# Designing a nanobody against a beta-lactamase hydrolase-like protein

The target is the beta-lactamase hydrolase-like protein phosphatase-like domain-containing protein from Alphaproteobacteria.

Target sequence: MEIRDVTPSFAVAPQIQPSDAAELAERGFVAVVCNRPDGEEAGQPGVAAMREAAETNGLAFHHIPVAGSQFPEGAVAAFRAIRRGTEGPLLAYCRTGTRSITLDTLANPDAIDPSERLMRAANAGYDLTNLSNKLI

Starting nanobody, numbered sequentially along the chain: DVQLVESGGGLVQAGGSLGLSCAASGTIASDYGMGWYRQAPGKQREMVATSINRYRTKYADSAKGRFTISRDNAKNTVYLQMNSLKPEDTAVYYCNYKDRWGGRTINEYWGQGTQVTVSS

The two are predicted to dock like this:
């Protein structure tokens, strides 16, 4: 499991497995967000299995599917609400982590300047500079 | 730098109770974990109970139902209440402190240890 810390309260990762839920709980995470639609690739764990594993380990589980490079306003707003409503560290995942950190950068739940959001993404290993004209 | 001061160890009869405390001082992170590990002679150090952060706690199976960890964030202090003690709980108990950043441990510190001896 490859966790990319973005802030003290937020991390992203590539696809995780149901068996990773225990380690996430042990690391102090309180919630997981899946940003992948079911059925994107062969062998992908389904959301039902991921939710069951997360909840069995005391992690809240949310599903905000985003496909390709499209980030609907509703998905951004839902992501913001979940991040702001969660007390404790949250992990969001997709195939590579890119959609998850893009959602967070657009949602801006921590109310930080665009340049700081881009720098935190870069420190986590994601180049989001192509978003600079969309950030407020 | 973090310094850990442990107290509360000693000799107790089987079935008895004992409370441990550990206070952290120095450069304390905004997010940290504190907990208790123990090491009996000839055995590896093992987790007993840990407050991973302000939101999650973990107990070893051997501690569940008998031991309670609690935390006073204003004093940066963790407590271990040990009840129904058994001779096999005899060990040196170590306080552990971990600076946390997200799901990651940045720095880790250990106390000097306090002896707990449970007699039959």
């Amino acid at each position: 499991m490859e966790i990319r810390d973005v802030t003290p309260s937020f991390a992203v990762a590539p696809q995780i497995q149901p068996s990773d839920a225990a380690e996430l709980a042990e690391r102090g995470f309180v919630a997981v967000v899946c940003n992948r639609p079911d059925g994107e690739e062969a062998g992908q764990p389904g959301v039902a299995a991921m939710r069951e594993a997360a909840e069995t380990n005391g992690l809240a589980f949310h599903h905000i599917p985003v496909a390709g490079s499209q980030f609907p306003e509703g998905a951004v707003a839902a992501f913001r609400a979940i991040r702001r409503g969660t007390e404790g560290p949250l992990l969001a995942y997709c195939r590579t982590g890119t959609r998850s950190i893009t959602l967070d950068t657009l949602a801006n739940p921590d109310a930080i300047d665009p340049s700081e959001r881009l720098m935190r993404a870069a420190n986590a290993g994601y180049d989001l500079t192509n978003l600079s004209n969309k950030l407020i | 730098d973090v310094q850990l001061v442990e107290s509360g160890g000693g000799l107790v009869q089987a079935g008895g109770s004992l409370g441990l405390s550990c206070a952290a001082s120095g450069t304390i992170a905004s997010d940290y974990g504190m907990g208790w590990y123990r090491q009996a002679p000839g055995k590896q150090r093992e987790m007993v109970a840990t407050s991973i952060n302000r939101y999650r706690t973990k107990y070893a199976d051997s501690a569940k139902g008998r031991f309670t960890i609690s935390r006073d964030n204003a004093k940066n202090t963790v407590y271990l209440q040990m009840n129904s003690l058994k001779p096999e709980d005899t060990a040196v108990y170590y306080c552990n402190y971990k600076d946390r950043w997200g799901g990651r441990t940045i720095n880790e510190y250990w106390g000097q240890g306090t002896q707990v001896t449970v007699s039959s």

Every structure and every effect on binding described here is a computational prediction, not a measurement.

## R100→D and G102→L

Should we expect R100→D and G102→L to leave binding intact, or change it? The prediction is a change for the worse, so the starting nanobody remains the current lead.

In the binder's CDR3 loop, R100 hydrogen-bonds to the backbone of target R27, whereas aspartate finds no lasting partner. G102 pairs backbone to backbone with target P8. Leucine trades that bond for packing against target D5, P8, S9, F29 and P89, and the binder's G103 loses its bond to target D5. The added packing may not repay the lost hydrogen bonds.

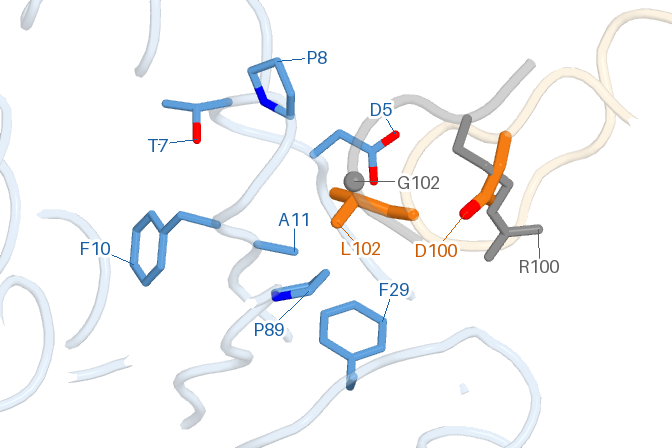
G102→L and R100→D near target D5, P8, F29 and P89, with old side chains gray, new ones orange and target residues blue. In every panel, a dashed line is a polar contact in that particular model; the text follows the consensus of the predictions, so the two can differ.

## R56→F and R100→Y

Briefly, what do R56→F and R100→Y do to binding? They are predicted to impair it severely, and neither is kept.

R56, in CDR2, hydrogen-bonds to the target backbone at A25, N57 and G58, as R100 does at target R27. The mutant cannot be placed reliably on the target. Aromatic rings are plausibly poor stand-ins for arginine, which offers several donors to backbone carbonyls.

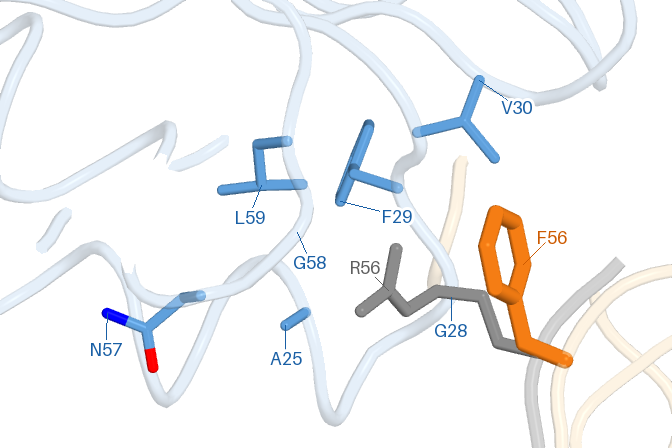
R56→F, overlaid on the current lead's pose, near target A25, G28, V30 and N57.

## Y55→V and W101→Y

Would you say Y55→V and W101→Y hurt or help? They hurt predicted binding badly, and the current lead stands.

Y55, in CDR2, rests against target V30, E87, G88 and P89, while W101, in CDR3, covers target D5 through P8. Both substitutions shrink a packing surface, which may explain why no convincing complex emerges, though their effects cannot be separated.

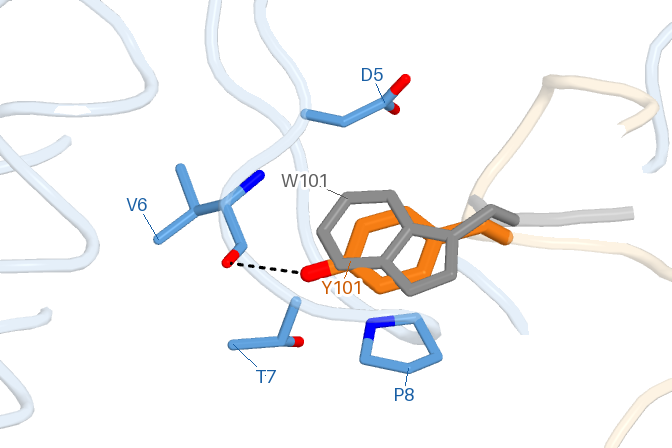
W101→Y beside target D5, V6, T7 and P8.

## Y55→R and G102→A

If we make Y55→R and G102→A, do we lose affinity? Yes, predicted affinity falls sharply, and the mutant is dropped.

Its binding position is uncertain, so only the old contacts offer clues. Arginine brings a charge to where tyrosine lay against the target's nonpolar V30 and P89. Alanine permits fewer backbone shapes than glycine and might disturb the bond to target P8.

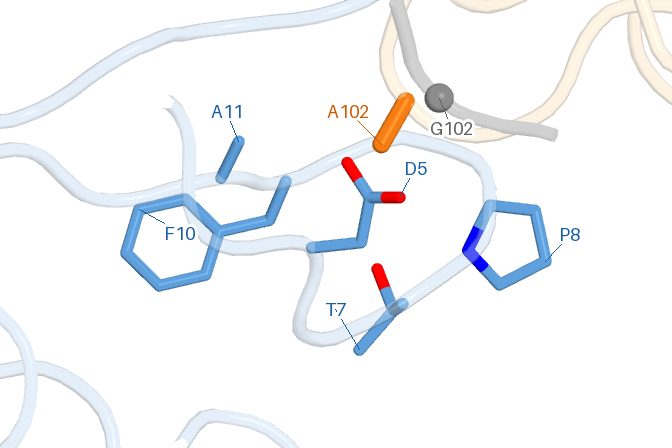
G102→A near target D5, T7, P8 and F10.

## D31→N and W101→F

Do D31→N and W101→F compromise recognition of the target? No, predicted recognition improves greatly, and this mutant becomes the current lead.

D31, in CDR1, has no stable contact, but the neutral asparagine packs against target P8 and hydrogen-bonds to its backbone. F101 covers the same target stretch as tryptophan, D5 through P8. The binder's G102 also gains a backbone bond to target T7, while its R56 loses one to target N57. A closer fit around the target's T7 and P8 could explain the gain, with either substitution contributing.

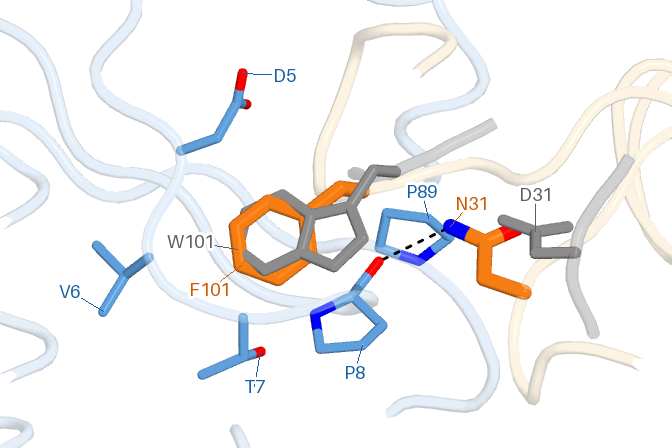
W101→F and D31→N with target D5 through P8 and P89.

## I52→V and G102→T

Should we expect binding to survive I52→V and G102→T unchanged? No, it is computed to become much worse, so both are discarded.

I52, in CDR2, only grazes target E26, R27 and G28, and valine is shorter still. G102 now pairs with the backbone of target T7 and P8, an arrangement that beta-branched threonine may struggle to adopt. The mutant gives no trustworthy geometry for checking this.

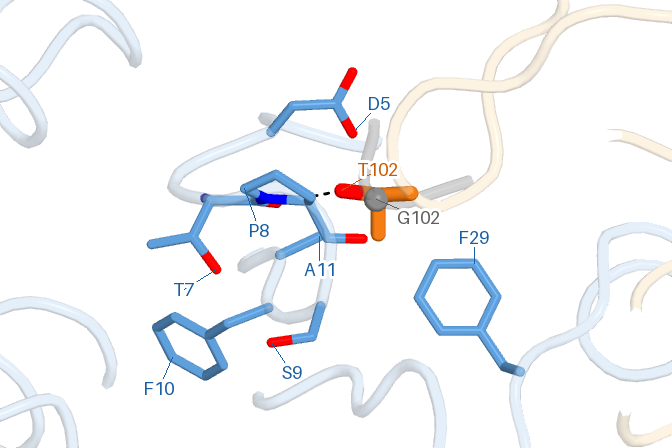
G102→T among target D5, T7, P8 and F29.

## G33→F and G103→S

In short, what do G33→F and G103→S mean for binding? They improve it in the prediction, and both join the current lead.

G33, in CDR1, makes no consistent contact, whereas phenylalanine reaches target R27 and G28. In CDR3, S103 keeps glycine's backbone bond to target D5, adds hydrogen bonds to target D5 and R27, and nestles against target I3 and F29. Both side chains seem to fill unused space. Elsewhere, the binder's R54 gains a salt bridge with target E87, while its Y55 and R56 give up some packing.

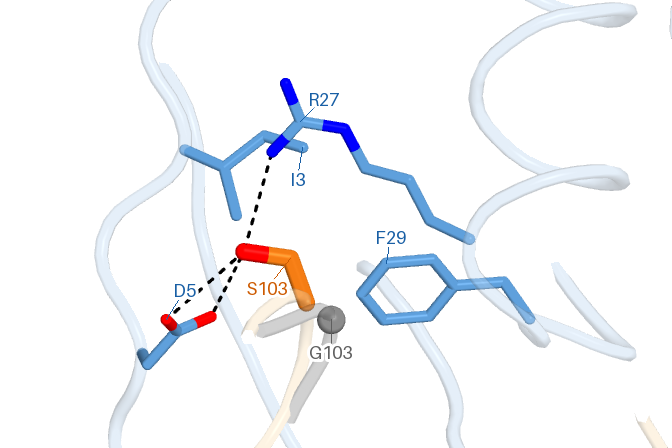
G103→S with target I3, D5, R27 and F29.

## I52→R and S103→D

Do I52→R and S103→D help or hurt? They hurt modelled binding heavily, leaving the current lead in place.

No dependable bound arrangement is found. Aspartate puts a negative charge where serine bonds to the target's acidic D5, so repulsion is a reasonable suspect. Arginine might suit target E26 in charge, yet it could be too long for the spot where isoleucine brushes target A25, E26 and G28.

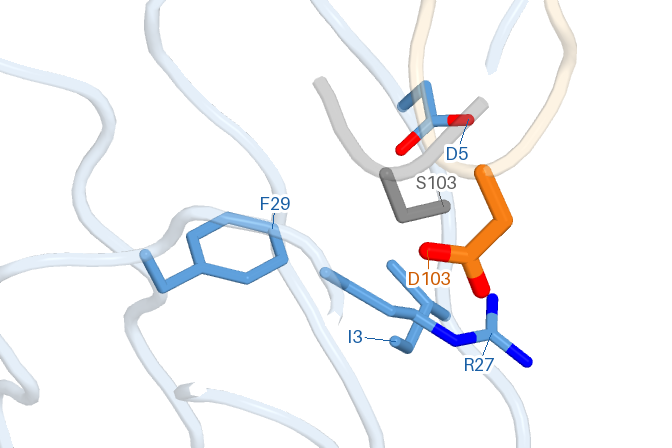
S103→D, overlaid on the current lead's pose, near target I3, D5, R27 and F29.

## F33→L and F101→Y

If we introduce F33→L and F101→Y, does affinity suffer? Yes, it is predicted to fall, and neither is carried forward.

Leucine loses the hold that F33 has on target R27 and G28. Y101 still lies along target D5 through P8 and adds a hydrogen bond to the backbone of target V6. The missing packing at binder position 33 looks the likelier cost, although the tyrosine cannot be cleared.

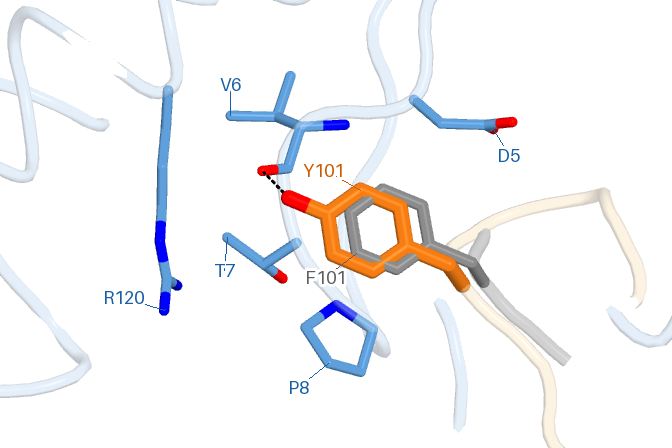
F101→Y with target D5 through P8 and R120.

## F33→L and F101→V

Is recognition compromised by F33→L and F101→V? Yes, severely so in the prediction, and the current lead is retained.

This mutant differs from the previous one only at position 101, and with valine in place of tyrosine it no longer settles into a clear position. The comparison suggests that a broad ring covers target D5 through P8 better than a small branched side chain does.

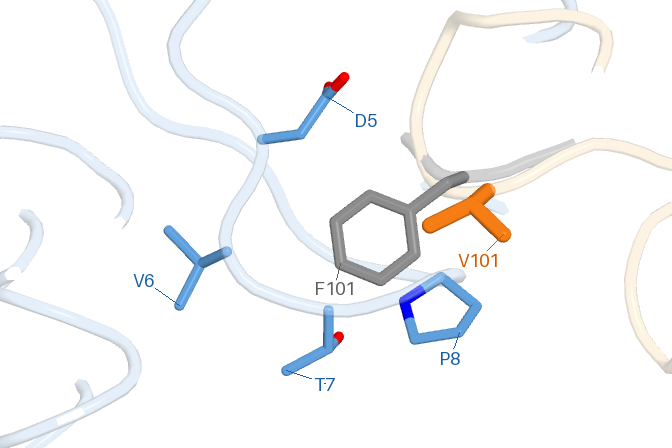
F101→V beside target D5, V6, T7 and P8.

## Y55→N and S103→E

Should Y55→N and S103→E leave binding intact, or alter it? They are expected to weaken it greatly, and both are set aside.

The modelled complex is too uncertain to show new contacts. Asparagine removes the ring that leans on target V30, and glutamate brings extra length and negative charge to serine's place beside target D5. As with aspartate there, like charges may repel.

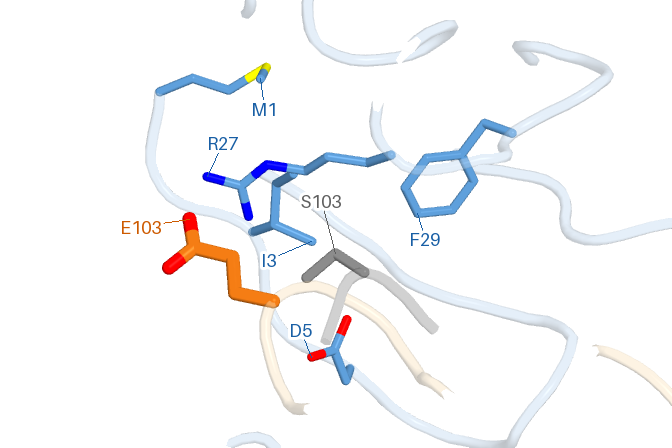
S103→E, overlaid on the current lead's pose, near target I3, D5, R27 and F29.

## G102→S and S103→G

Briefly, how does binding fare with G102→S and S103→G? It is strongly impaired in the prediction, so the swap is rejected.

The mutant has no well-defined placement. Glycine at 103 gives up serine's side-chain contacts, but earlier leads dock with glycine there. Suspicion therefore leans toward S102, which may upset the backbone pairing with target T7 and P8.

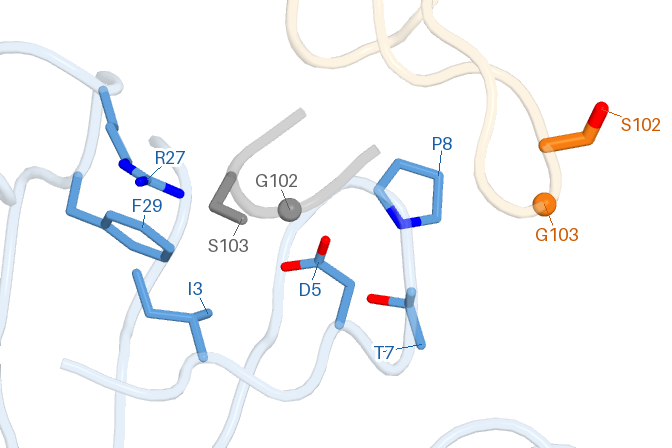
S103→G and G102→S, overlaid on the current lead's pose, near target D5, T7, P8 and R27.

## I52→L and D99→E

Would you say I52→L and D99→E hurt or help? They help predicted binding, and the mutant takes over as the current lead.

Where isoleucine only skims the surface, leucine, which branches farther from the backbone, packs against target E26 and G28. The binder's N53 gains contact with target V30, although its S103 loses the bond to target R27. Neither aspartate nor glutamate at CDR3 position 99 steadily touches the target. Better CDR2 packing is thus the visible explanation, but an indirect effect of E99 remains possible.

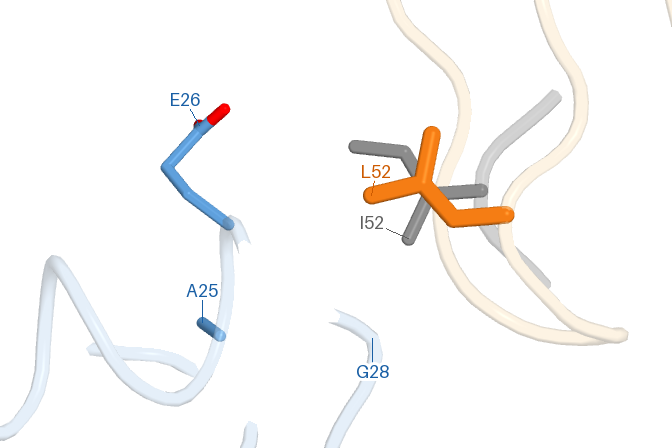
I52→L beside target A25, E26 and G28.

## R56→V and F101→H

If we make R56→V and F101→H, is affinity lost? Yes, computed affinity drops steeply, and the current lead stays.

R56 now rests on target A25 and forms a salt bridge with target E26, which valine cannot supply. Histidine is smaller and more polar than phenylalanine, and may cover target D5 through P8 less well. Without a credible bound structure, either could be responsible.

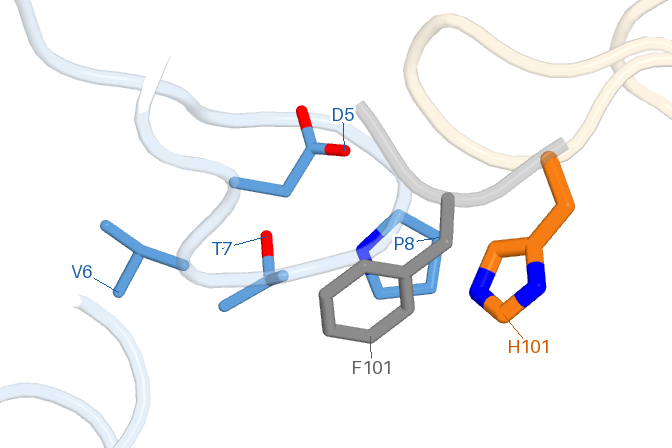
F101→H beside target D5, V6, T7 and P8.

## L52→H and R56→N

Do L52→H and R56→N compromise recognition? Yes, predicted recognition is far poorer, and neither is adopted.

H52 still touches target E26 and bonds to its backbone, but loses leucine's packing on target G28. N56 bonds to the backbone of target A25 but forfeits the salt bridge to target E26. The binder's R54 and Y55 also lose packing against target E87 and V30, respectively. The new hydrogen bonds apparently cannot replace the lost packing and charge pairing.

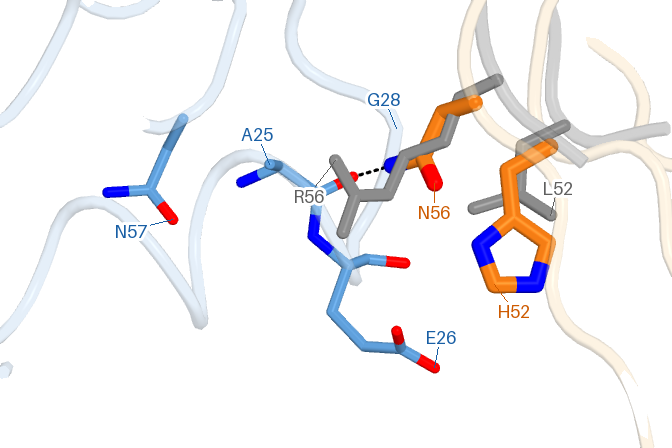
L52→H and R56→N with target A25, E26, G28 and N57.

## What this target wants from a binder

The best design carries D31→N, G33→F, I52→L, D99→E, W101→F and G103→S. It is predicted to bind far better than the starting nanobody, with a confidently modelled interface.

Final sequence: DVQLVESGGGLVQAGGSLGLSCAASGTIASNYFMGWYRQAPGKQREMVATSLNRYRTKYADSAKGRFTISRDNAKNTVYLQMNSLKPEDTAVYYCNYKERFGSRTINEYWGQGTQVTVSS

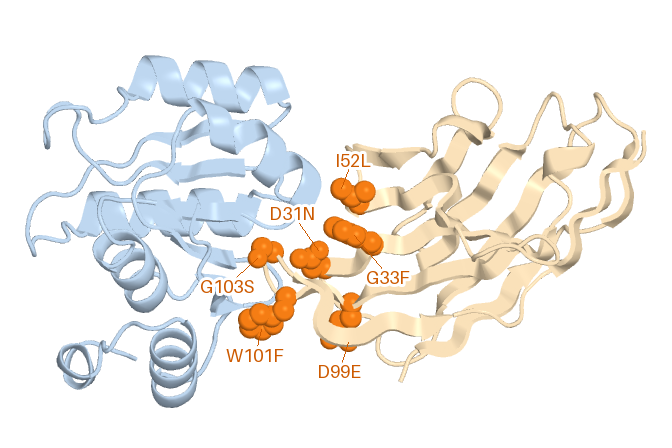
The final complex, with the target pale blue, the binder pale orange and side chains that differ from the start as orange spheres.

Because the substitutions come in pairs, most preferences at single positions are inferences. Along target D5 through P8, the predictions favor a binder with a neutral amide at 31, phenylalanine at 101, glycine at 102 for backbone pairing, and a small hydrogen-bonding serine at 103. The binder's R104, never varied, adds a salt bridge to target D5.

Along target A25 through V30, they favor packing from the binder's F33, L52 and Y55, with its N53 and R100 bonding to the target backbone. Positive side chains meet the target's acids: binder R56 and K58 pair with target E26, and binder R54 with target E87.

The predictions argue against replacing the binder's G102, placing an acid at 103, shrinking the rings at 33 and 55, using valine or histidine at 101, or giving up the arginines at 56 and 100. They favor adding contacts where the binder makes few, while preserving its backbone pairing and salt bridges.